Reading an antibody interface on a molybdopterin synthase sulfur carrier subunit

The target is the molybdopterin synthase sulfur carrier subunit from an unclassified Candidatus Bathyarchaeota, possibly one domain of the full protein. Such proteins carry sulfur for building the molybdenum cofactor. The binder is an antibody Fv, a heavy-chain and a light-chain variable domain.

Target sequence: MSARALPVLVSKSLHVSVRFFTTLREVTGKKEETLEFPKGKTVTVDRVLKRLTQRYGREFVEYVYDGKTGEVKGFIQFLVNGRSTSSLKGLATRLADGDVLAIIPPVGGG

Starting design: VH: QVQLQQPGAELVKPGASVKLSCKASGYDITFDQMHWVKQRPGRGLEWIGRIEPRDDNVKYNEKFKSKATLTVDKPSSTAYMQLSSLTSEDSAVYYCARKVEGGDGDELYWGQGTTVTVSS VL: QAVVTQESALTTSPGETVTLTCRSSTGAVTYPRTANWVQEKPDHLFTGLIGGTSNRIPGVPARFSGSLIGNKAALTITGAQTEDEAIYFCALDDYYPLVFGGGTKLTVL

Predicted complex (target, then binder):
Amino acid sequence: MSARALPVLVSKSLHVSVRFFTTLREVTGKKEETLEFPKGKTVTVDRVLKRLTQRYGREFVEYVYDGKTGEVKGFIQFLVNGRSTSSLKGLATRLADGDVLAIIPPVGGG
Amino acid sequence: QVQLQQPGAELVKPGASVKLSCKASGYDITFDQMHWVKQRPGRGLEWIGRIEPRDDNVKYNEKFKSKATLTVDKPSSTAYMQLSSLTSEDSAVYYCARKVEGGDGDELYWGQGTTVTVSS
Amino acid sequence: QAVVTQESALTTSPGETVTLTCRSSTGAVTYPRTANWVQEKPDHLFTGLIGGTSNRIPGVPARFSGSLIGNKAALTITGAQTEDEAIYFCALDDYYPLVFGGGTKLTVL
Repeated sequence: MSARALPVLVSKSLHVSVRFFTTLREVTGKKEETLEFPKGKTVTVDRVLKRLTQRYGREFVEYVYDGKTGEVKGFIQFLVNGRSTSSLKGLATRLADGDVLAIIPPVGGG
Repeated sequence: QVQLQQPGAELVKPGASVKLSCKASGYDITFDQMHWVKQRPGRGLEWIGRIEPRDDNVKYNEKFKSKATLTVDKPSSTAYMQLSSLTSEDSAVYYCARKVEGGDGDELYWGQGTTVTVSS
Repeated sequence: QAVVTQESALTTSPGETVTLTCRSSTGAVTYPRTANWVQEKPDHLFTGLIGGTSNRIPGVPARFSGSLIGNKAALTITGAQTEDEAIYFCALDDYYPLVFGGGTKLTVL
């Protein structure tokens, strides 16, 4: 395959880097992971979280979601390229190719 | 139209291994999990495991961890399950199922199943 | 590990509404835990009906719907037809393993 410069530039995938902090590093075993999505599909923070639940299973789900309501726990912060999603569209904030999503649980008190 | 093509039947001898195929068409295999399920009469359905084709990440039901090996050949869009050290307890119908990532929920699309008969 | 319980058999008639249920031993089936419904017809013909507890899979007839009733997932067939005679499995996505109920045999007389 000689088209590394061309096919890589015209990738069929959208890539998002996810950065994990504190307990989520223990849950995932990683500081960072790059996720791949089909081009042409809208990728939101919520879509990324769903992907992570399917990858990491129960421990991720129980840490991130409230067991009673099924909603993402309100004290977890999400940053897209360093900017809080609370000042954007929350979990509906869209991600572009090359974006970085940080998932930041609270420090100290649980 | 998404399709998962499985061979209809495999006849194998005790102690041998068999490699079951599941050829995907109509979608890019790299983006969805492929699951494998065992069906025996009177024993219901048992989940064997799943593979994520992008990086070959596998999760197994503990019961099947020493029995089944899941792989994917991305160029041919084919998922495989190898069953080792076959006994009569391995005679069953084996399904592959695509778990579609997206939307508000996961959707399962099933192959037609391969009937494995372990016979001396 | 969860145990998923379904009615073993139900009988209905053409035109009637019938509801199949699916209960997990580990508690309520609430997002992000979800149930999937699968129809098995003779000769091991498996057809997915519902994913994510309530999402009808494309191509599935509108008479099939998924929901939560209390702590249980439910499959409702509104206006059952004779071709709906089948075995219906609930598959609970309880974050590995995927756990199946024993199946409900639906008879349509």

Numbering is sequential along each chain. The structures and the outcomes alike are computed, judged at the modelled interface; nothing here is measured.

In the starting design, the heavy chain covers a strand and a basic helix of the target. In CDR-H1, D28 forms a salt bridge with target K12, F31 lies against target E36, F37 and P38, and Q33 hydrogen-bonds to the backbone of target Q54. In CDR-H2, E52 and D55 form salt bridges with target R55, N57 rests on the same arginine, and R54 touches target E36 while sitting near R55. In CDR-H3, E101 pairs with target R51, the backbone of G103 bonds to K50, and D106 bonds to Q54. The light chain sits further along, with P32 against target V61 and Y65, Y95 against G57, R58 and V61, and Y96 at Q54. This is the first baseline. Each design below changes the current baseline.

1. With heavy-chain G102->R/G103->H, both in CDR-H3, is binding to the target predicted to be tightened or loosened? In the baseline, G102 only grazes target R47, and the backbone of G103 bonds to target K50.
Result: Seemingly neither, so the baseline stands. The backbone bond to K50 now comes from R102, while H103 makes slight contact with target D46 and K50. R102 also sits near target K41, another positive charge, which may offset anything its longer side chain offers.

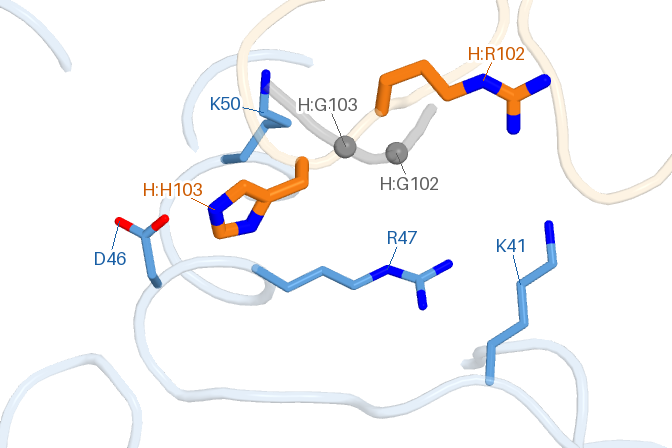
Close-up of heavy-chain G102->R/G103->H, with the old side chains in gray, the new ones in orange and target residues K41, D46, R47 and K50 in blue. Each close-up shows one of several predicted models, with close polar atoms joined by dashes; the text follows the consensus of the predictions, so the two can differ.

2. What happens to predicted binding if we go with heavy-chain K99->N/light-chain P32->W? K99, in CDR-H3, has only a light touch on target Q54. P32, in CDR-L1, lies against target V61 and Y65.
Result: Binding is predicted to get weaker, and the baseline stands. N99 touches Q54 as lightly as before. W32 keeps V61 but loses Y65, while light-chain Y31 gains contact with target G70. Tryptophan may simply be too bulky for this spot, though the pair does not separate the two substitutions.

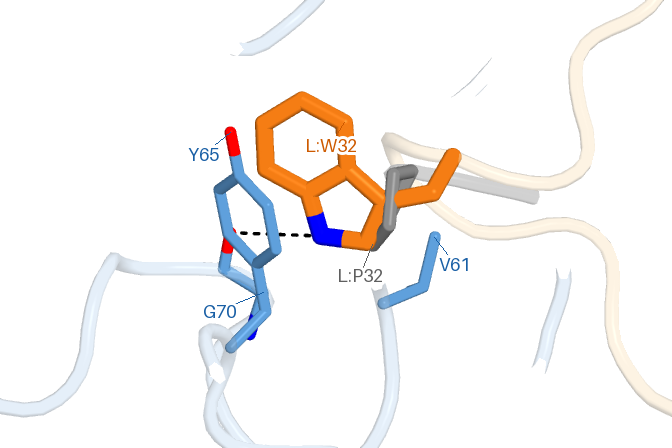
Close-up of light-chain P32->W, with target residues V61, Y65 and G70.

3. If heavy-chain F31->M/E52->W were made, would predicted binding to the target suffer? F31, in CDR-H1, lies against target E36, F37 and P38. E52, in CDR-H2, holds a salt bridge with target R55.
Result: Yes, it would suffer badly, and the baseline stands. The model cannot place either new side chain reliably, so there are no new contacts to read. One likely factor is that tryptophan has no charge with which to pair R55; how much the loss of the phenylalanine ring adds is not isolated.

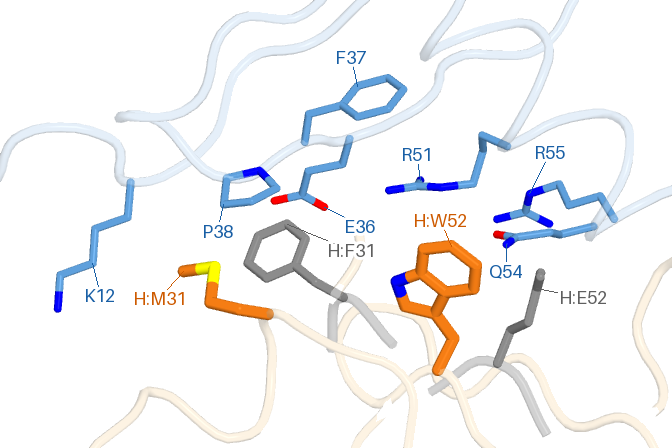
Close-up of heavy-chain F31->M/E52->W, with target residues K12, E36, F37, P38, R51, Q54 and R55.

4. With light-chain P32->I, is binding to the target predicted to be tightened or loosened? P32 still rests on target V61 and Y65.
Result: Tightened, by the model's reckoning, and I32 joins the baseline. I32 keeps both neighbors. Elsewhere, heavy-chain R50 now hydrogen-bonds to the backbone of target Q54, a bond that heavy-chain Q33 gives up, and light-chain T30 settles on target G70. Isoleucine is hydrophobic and of middling size, which probably suits V61 and Y65 better than the larger tryptophan did.

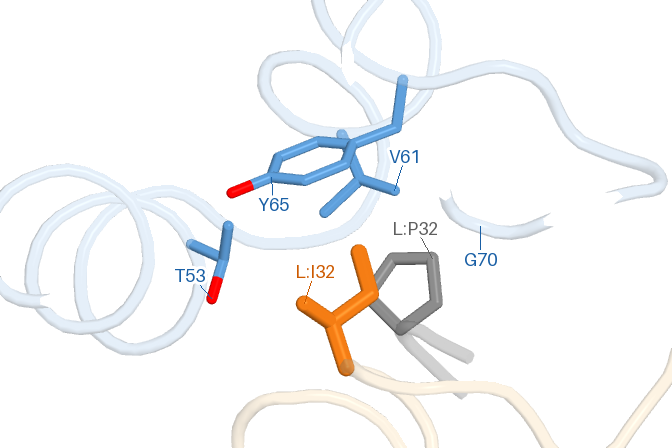
Close-up of light-chain P32->I, with target residues T53, V61, Y65 and G70.

5. What happens to predicted binding if we go with light-chain T30->N? T30, in CDR-L1, rests on target G70.
Result: Binding is predicted to get weaker, and the baseline stands. N30 has no lasting contact with the target, and neighboring light-chain Y31 loses its hydrogen bond to target D46. Asparagine is more polar and lacks threonine's methyl group, which may be what rested on the glycine.

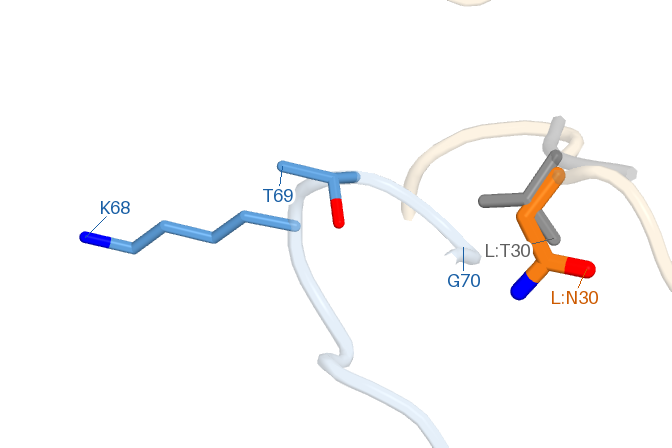
Close-up of light-chain T30->N, with target residues K68, T69 and G70.

6. If heavy-chain R50->S/light-chain Y31->R were made, would predicted binding to the target suffer? R50, in CDR-H2, hydrogen-bonds to the backbone of target Q54 but lies near the like-charged R55. Y31 touches target D46 and hydrogen-bonds to it.
Result: Yes, by a large margin, and the baseline stands. R31 looks well placed, with a salt bridge to D46 and a hydrogen bond to the backbone of target G70, and heavy-chain K59 bonds to the backbone of R55. S50, however, has no lasting contact, probably because serine is too short to replace arginine's reach. The pair leaves the blame unsettled.

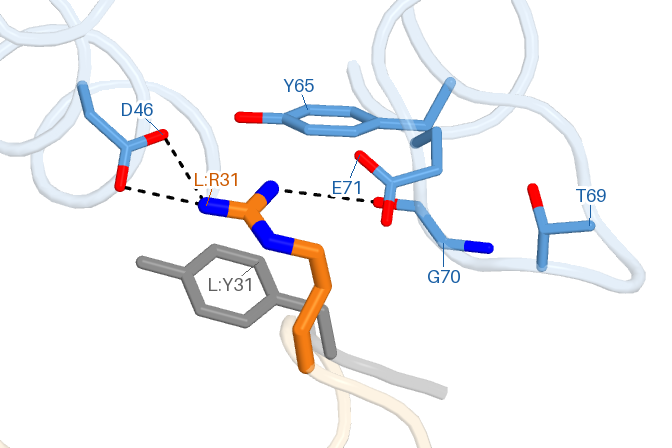
Close-up of light-chain Y31->R, with target residues D46, Y65, T69, G70 and E71.

7. With heavy-chain D55->G/light-chain Y95->F, is binding to the target predicted to be tightened or loosened? D55 holds a salt bridge with target R55. Y95, in CDR-L3, lies against target G57, R58 and V61.
Result: Loosened, and greatly, in the model; the baseline stands. G55 hardly meets R55, and heavy-chain N57 leaves that arginine too. F95 keeps G57 and V61, trading R58 for T53. Glycine has no charge to offer R55, a likely part of the loss, but the phenylalanine's share is unknown.

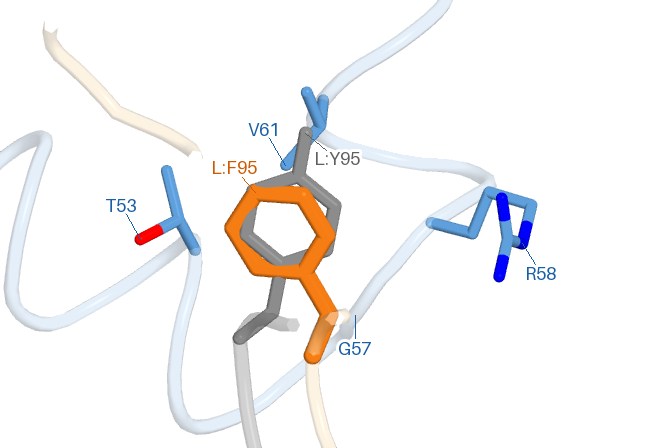
Close-up of light-chain Y95->F, with target residues T53, G57, R58 and V61.

8. What happens to predicted binding if we go with light-chain Y31->T? Y31 again touches target D46 and hydrogen-bonds to it.
Result: Nothing much; it is predicted to be roughly unchanged, and the baseline stands. T31 gives up D46 but hydrogen-bonds to the backbone of target G70, and light-chain I32 now reaches G70 as well. One polar contact seems to stand in for another, so the tyrosine ring does not look essential here.

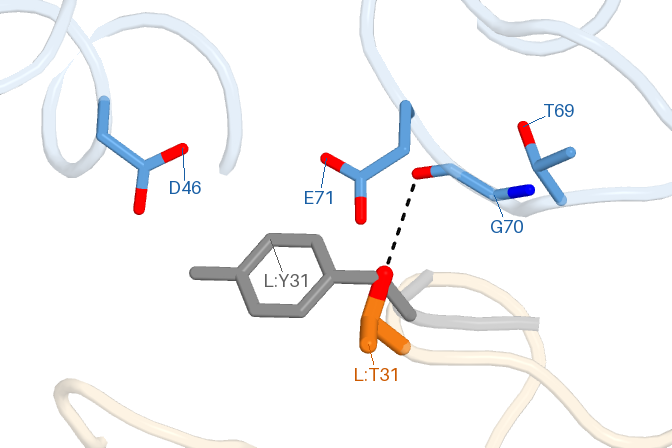
Close-up of light-chain Y31->T, with target residues D46, T69, G70 and E71.

9. If heavy-chain E52->I were made, would predicted binding to the target suffer? E52 holds a salt bridge with target R55.
Result: Yes, it would suffer badly, and the baseline stands. I52 finds no lasting contact, and light-chain I32 drops target V61. Heavy-chain Q33 gains a hydrogen bond to target Q54, which does not make up the difference. The likely reason is charge, since isoleucine cannot pair with an arginine.

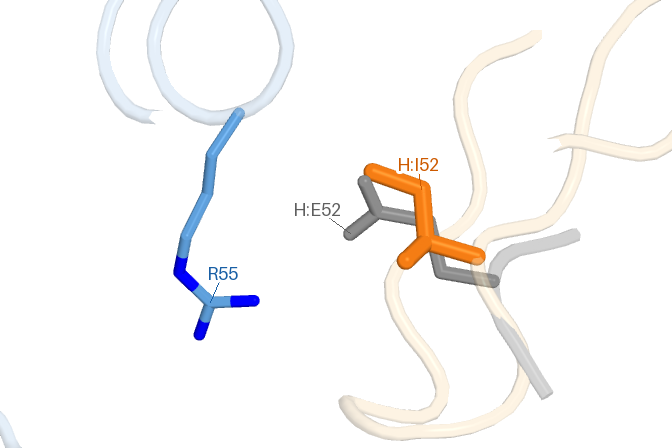
Close-up of heavy-chain E52->I, with target residue R55.

10. With heavy-chain F31->L/G102->Y, is binding to the target predicted to be tightened or loosened? F31 lies against target E36, F37 and P38, while G102 grazes target R47.
Result: Loosened, and greatly, in the model; the baseline stands. Neither L31 nor Y102 keeps a lasting contact, and light-chain Y31 loses its bond to target D46. Leucine is hydrophobic but has no aromatic ring, which may matter against F37 and P38. The tyrosine could also be at fault.

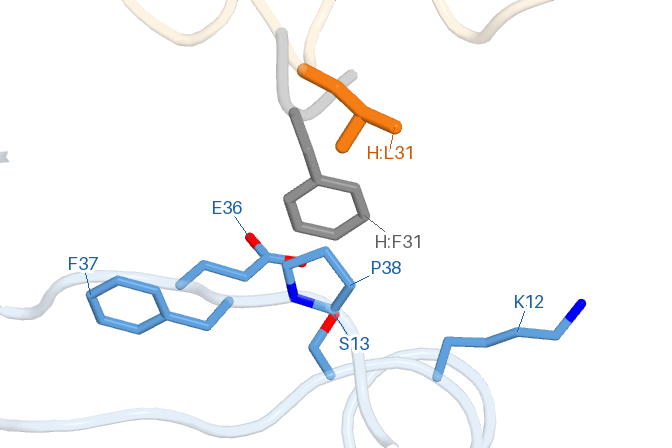
Close-up of heavy-chain F31->L, with target residues K12, S13, E36, F37 and P38.

11. What happens to predicted binding if we go with heavy-chain R54->Q/G103->N? R54, in CDR-H2, touches target E36 but sits close to the like-charged R51 and R55. G103 lightly touches target R47.
Result: It is predicted to improve, and both substitutions join the baseline. Heavy-chain Q54 stays on E36, hydrogen-bonds to its backbone and also bonds to R51. N103 makes only slight contact with target T42 and R47. Heavy-chain F31 extends to target S13, and Q33 bonds to target Q54. Removing a positive charge from beside two arginines is a plausible reason, though N103 may contribute.

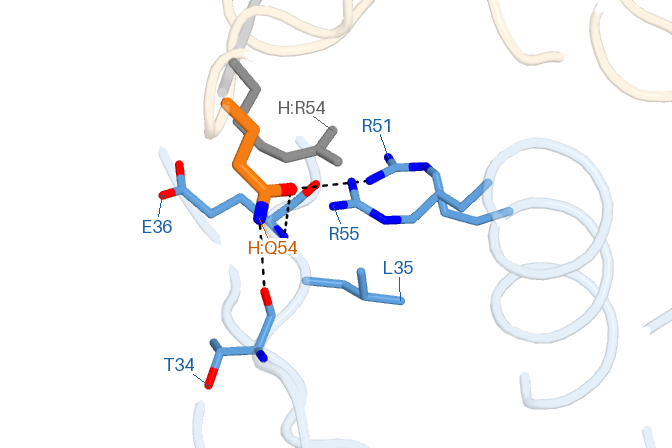
Close-up of heavy-chain R54->Q, with target residues T34, L35, E36, R51 and R55.

12. If heavy-chain E101->K/light-chain D94->E were made, would predicted binding to the target suffer? E101, in CDR-H3, forms salt bridges with target R47 and R51. D94, in CDR-L3, forms one with target R58.
Result: Yes, by a large margin, and the baseline stands. K101 only brushes target K50, and heavy-chain D106 loses its salt bridge there. E94 keeps its negative charge yet holds no lasting contact. Lysine puts a positive charge among positive ones, a likely cause, but the pair does not rule out a share for E94.

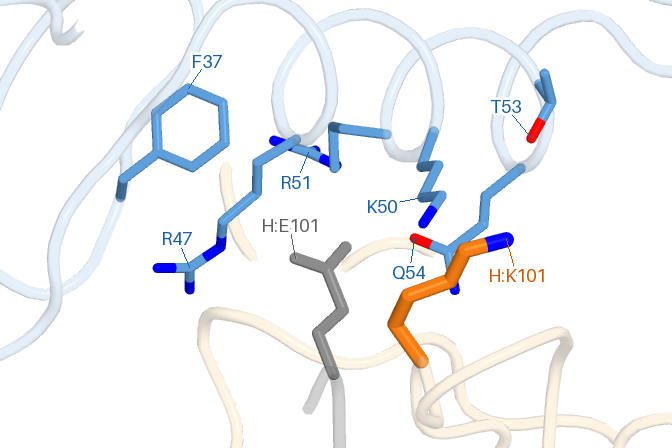
Close-up of heavy-chain E101->K, with target residues F37, R47, K50, R51, T53 and Q54.

13. With heavy-chain T30->R/R50->Q, is binding to the target predicted to be tightened or loosened? T30, in CDR-H1, only just meets target E36. R50 hydrogen-bonds to the backbone of target Q54.
Result: Loosened, by the model's reckoning, and the baseline stands. R30 gains a salt bridge with E36 and a hydrogen bond to the backbone of target S11. But Q50 scarcely meets target Q54, heavy-chain Q33 and D106 lose their bonds to it, and light-chain I32 leaves V61. Glutamine is shorter than arginine, which may cost the contact at position 50.

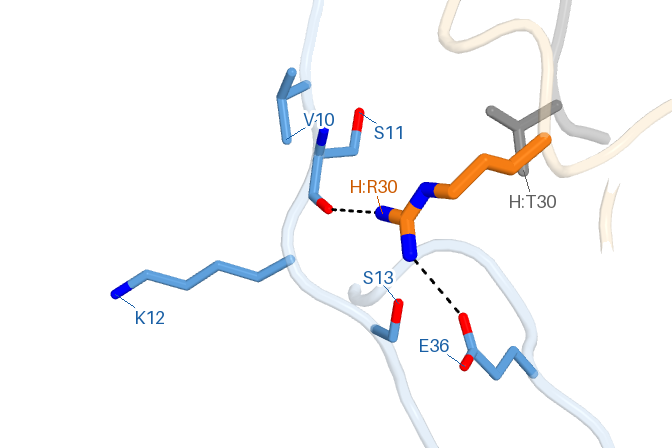
Close-up of heavy-chain T30->R, with target residues V10, S11, K12, S13 and E36.

14. What happens to predicted binding if we go with light-chain D93->F? D93, in CDR-L3, has no lasting contact with the target.
Result: Binding is predicted to get much weaker, and the baseline stands. F93 makes no lasting contact either. The changes lie elsewhere: heavy-chain Q33 loses its bond to target Q54, and D106 its salt bridge with K50, while the backbone of N103 gains a bond to K50. The contacts do not explain the size of the drop. A large hydrophobic ring may disturb the surrounding loops.

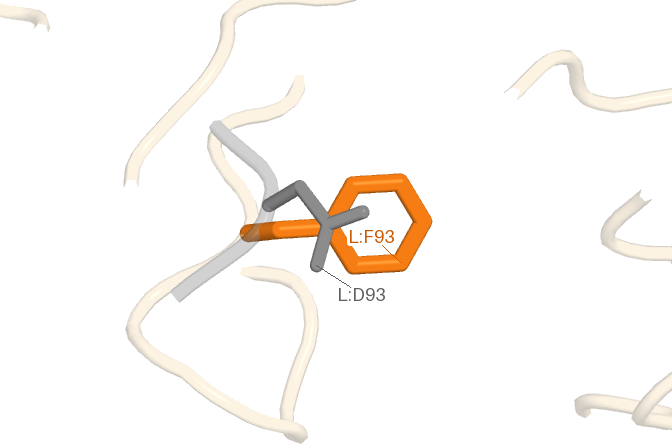
Close-up of light-chain D93->F, where no target residue is close enough to be drawn.

15. If heavy-chain D55->Y/G105->P were made, would predicted binding to the target suffer? D55 pairs with target R55, though target E33 is also near. G105, in CDR-H3, slightly touches target K50.
Result: Yes, it would suffer badly, and the baseline stands. Y55 looks busy, lying against target L35 and R55 and hydrogen-bonding to R51 and the backbone of E36, while P105 has no lasting contact. Tyrosine's neutral side chain may not replace the charge pairing with R55. Proline's rigidity could also matter.

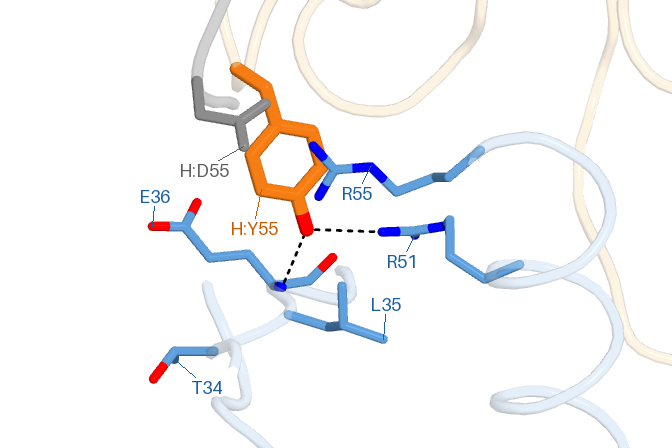
Close-up of heavy-chain D55->Y, with target residues T34, L35, E36, R51 and R55.

16. With heavy-chain G102->E/light-chain Y31->N, is binding to the target predicted to be tightened or loosened? G102 lightly touches target K50. Y31 touches target D46 and hydrogen-bonds to it.
Result: Tightened, by the model's reckoning, and both substitutions join the baseline. E102 forms a salt bridge with target K41, and its backbone bonds to R47. N31 merely skims target K50, T69 and G70. Heavy-chain N103 bonds to the backbone of T42, and D106 swaps K50 for R47. A negative charge beside lysine is the likeliest help, though N31's part is not isolated.

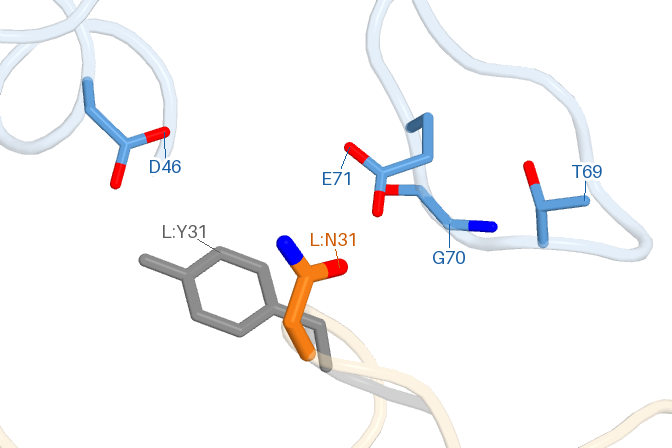
Close-up of light-chain Y31->N, with target residues D46, T69, G70 and E71.

17. What happens to predicted binding if we go with light-chain N31->T/D93->F? N31 lightly touches target K50, T69 and G70, and D93 just meets target Q54.
Result: Binding is predicted to get much weaker, and the baseline stands. T31 keeps only a slight touch on G70, and F93 has no lasting contact. Heavy-chain Q33 loses target Q54, and E101 loses its backbone bond to K41. Phenylalanine at 93 also did badly alone, while threonine at 31 was neutral in an earlier baseline, so suspicion falls on F93.

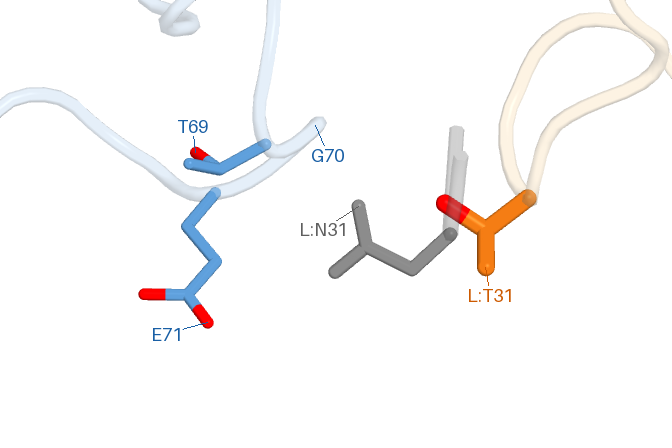
Close-up of light-chain N31->T, with target residues T69, G70 and E71.

The best design is therefore the sixteenth, which carries heavy-chain R54->Q, G102->E and G103->N with light-chain Y31->N and P32->I. It is predicted to bind far better than the starting design, with a confidently modelled interface.

Final design: VH: QVQLQQPGAELVKPGASVKLSCKASGYDITFDQMHWVKQRPGRGLEWIGRIEPQDDNVKYNEKFKSKATLTVDKPSSTAYMQLSSLTSEDSAVYYCARKVEENDGDELYWGQGTTVTVSS VL: QAVVTQESALTTSPGETVTLTCRSSTGAVTNIRTANWVQEKPDHLFTGLIGGTSNRIPGVPARFSGSLIGNKAALTITGAQTEDEAIYFCALDDYYPLVFGGGTKLTVL

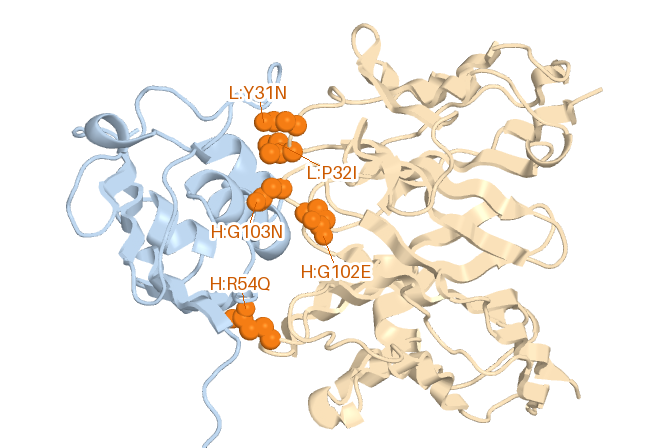
The whole final complex, with the target in pale blue, the binder in pale orange and the side chains that differ from the start as orange spheres.

What this target wants from a binder

The predictions favor negative charge facing the target's basic patch. Heavy-chain E52 is the clearest case, since replacing it alone with isoleucine costs a great deal. Heavy-chain D55 and E101 and light-chain D94 make similar salt bridges, and every design that changes them fares far worse, though always alongside a second substitution. E102, facing K41, appears to extend the pattern. Avoid adding positive charge here; glutamine at heavy-chain 54 seems to suit the surroundings of R51 and R55 better than arginine. Heavy-chain R50 is the exception, worth keeping for its reach to the backbone of target Q54, since the designs with serine or glutamine there both lose ground.

Beside the charges, heavy-chain 31 seems to want phenylalanine against E36, F37 and P38; methionine and leucine both appear in much weaker designs, each with a partner. Light-chain 32 favors isoleucine, a mid-sized hydrophobic side chain, against V61 and Y65. Light-chain 30 favors threonine over asparagine. Light-chain 31 is more tolerant, accepting threonine or asparagine. Light-chain 93 should not be phenylalanine, even though it hardly meets the target.

Finally, new contacts are not enough. Arginine at light-chain 31 and tyrosine at heavy-chain 55 both make plenty, in designs predicted to be far weaker. The predictions favor protecting the established salt bridges first and adding contacts second.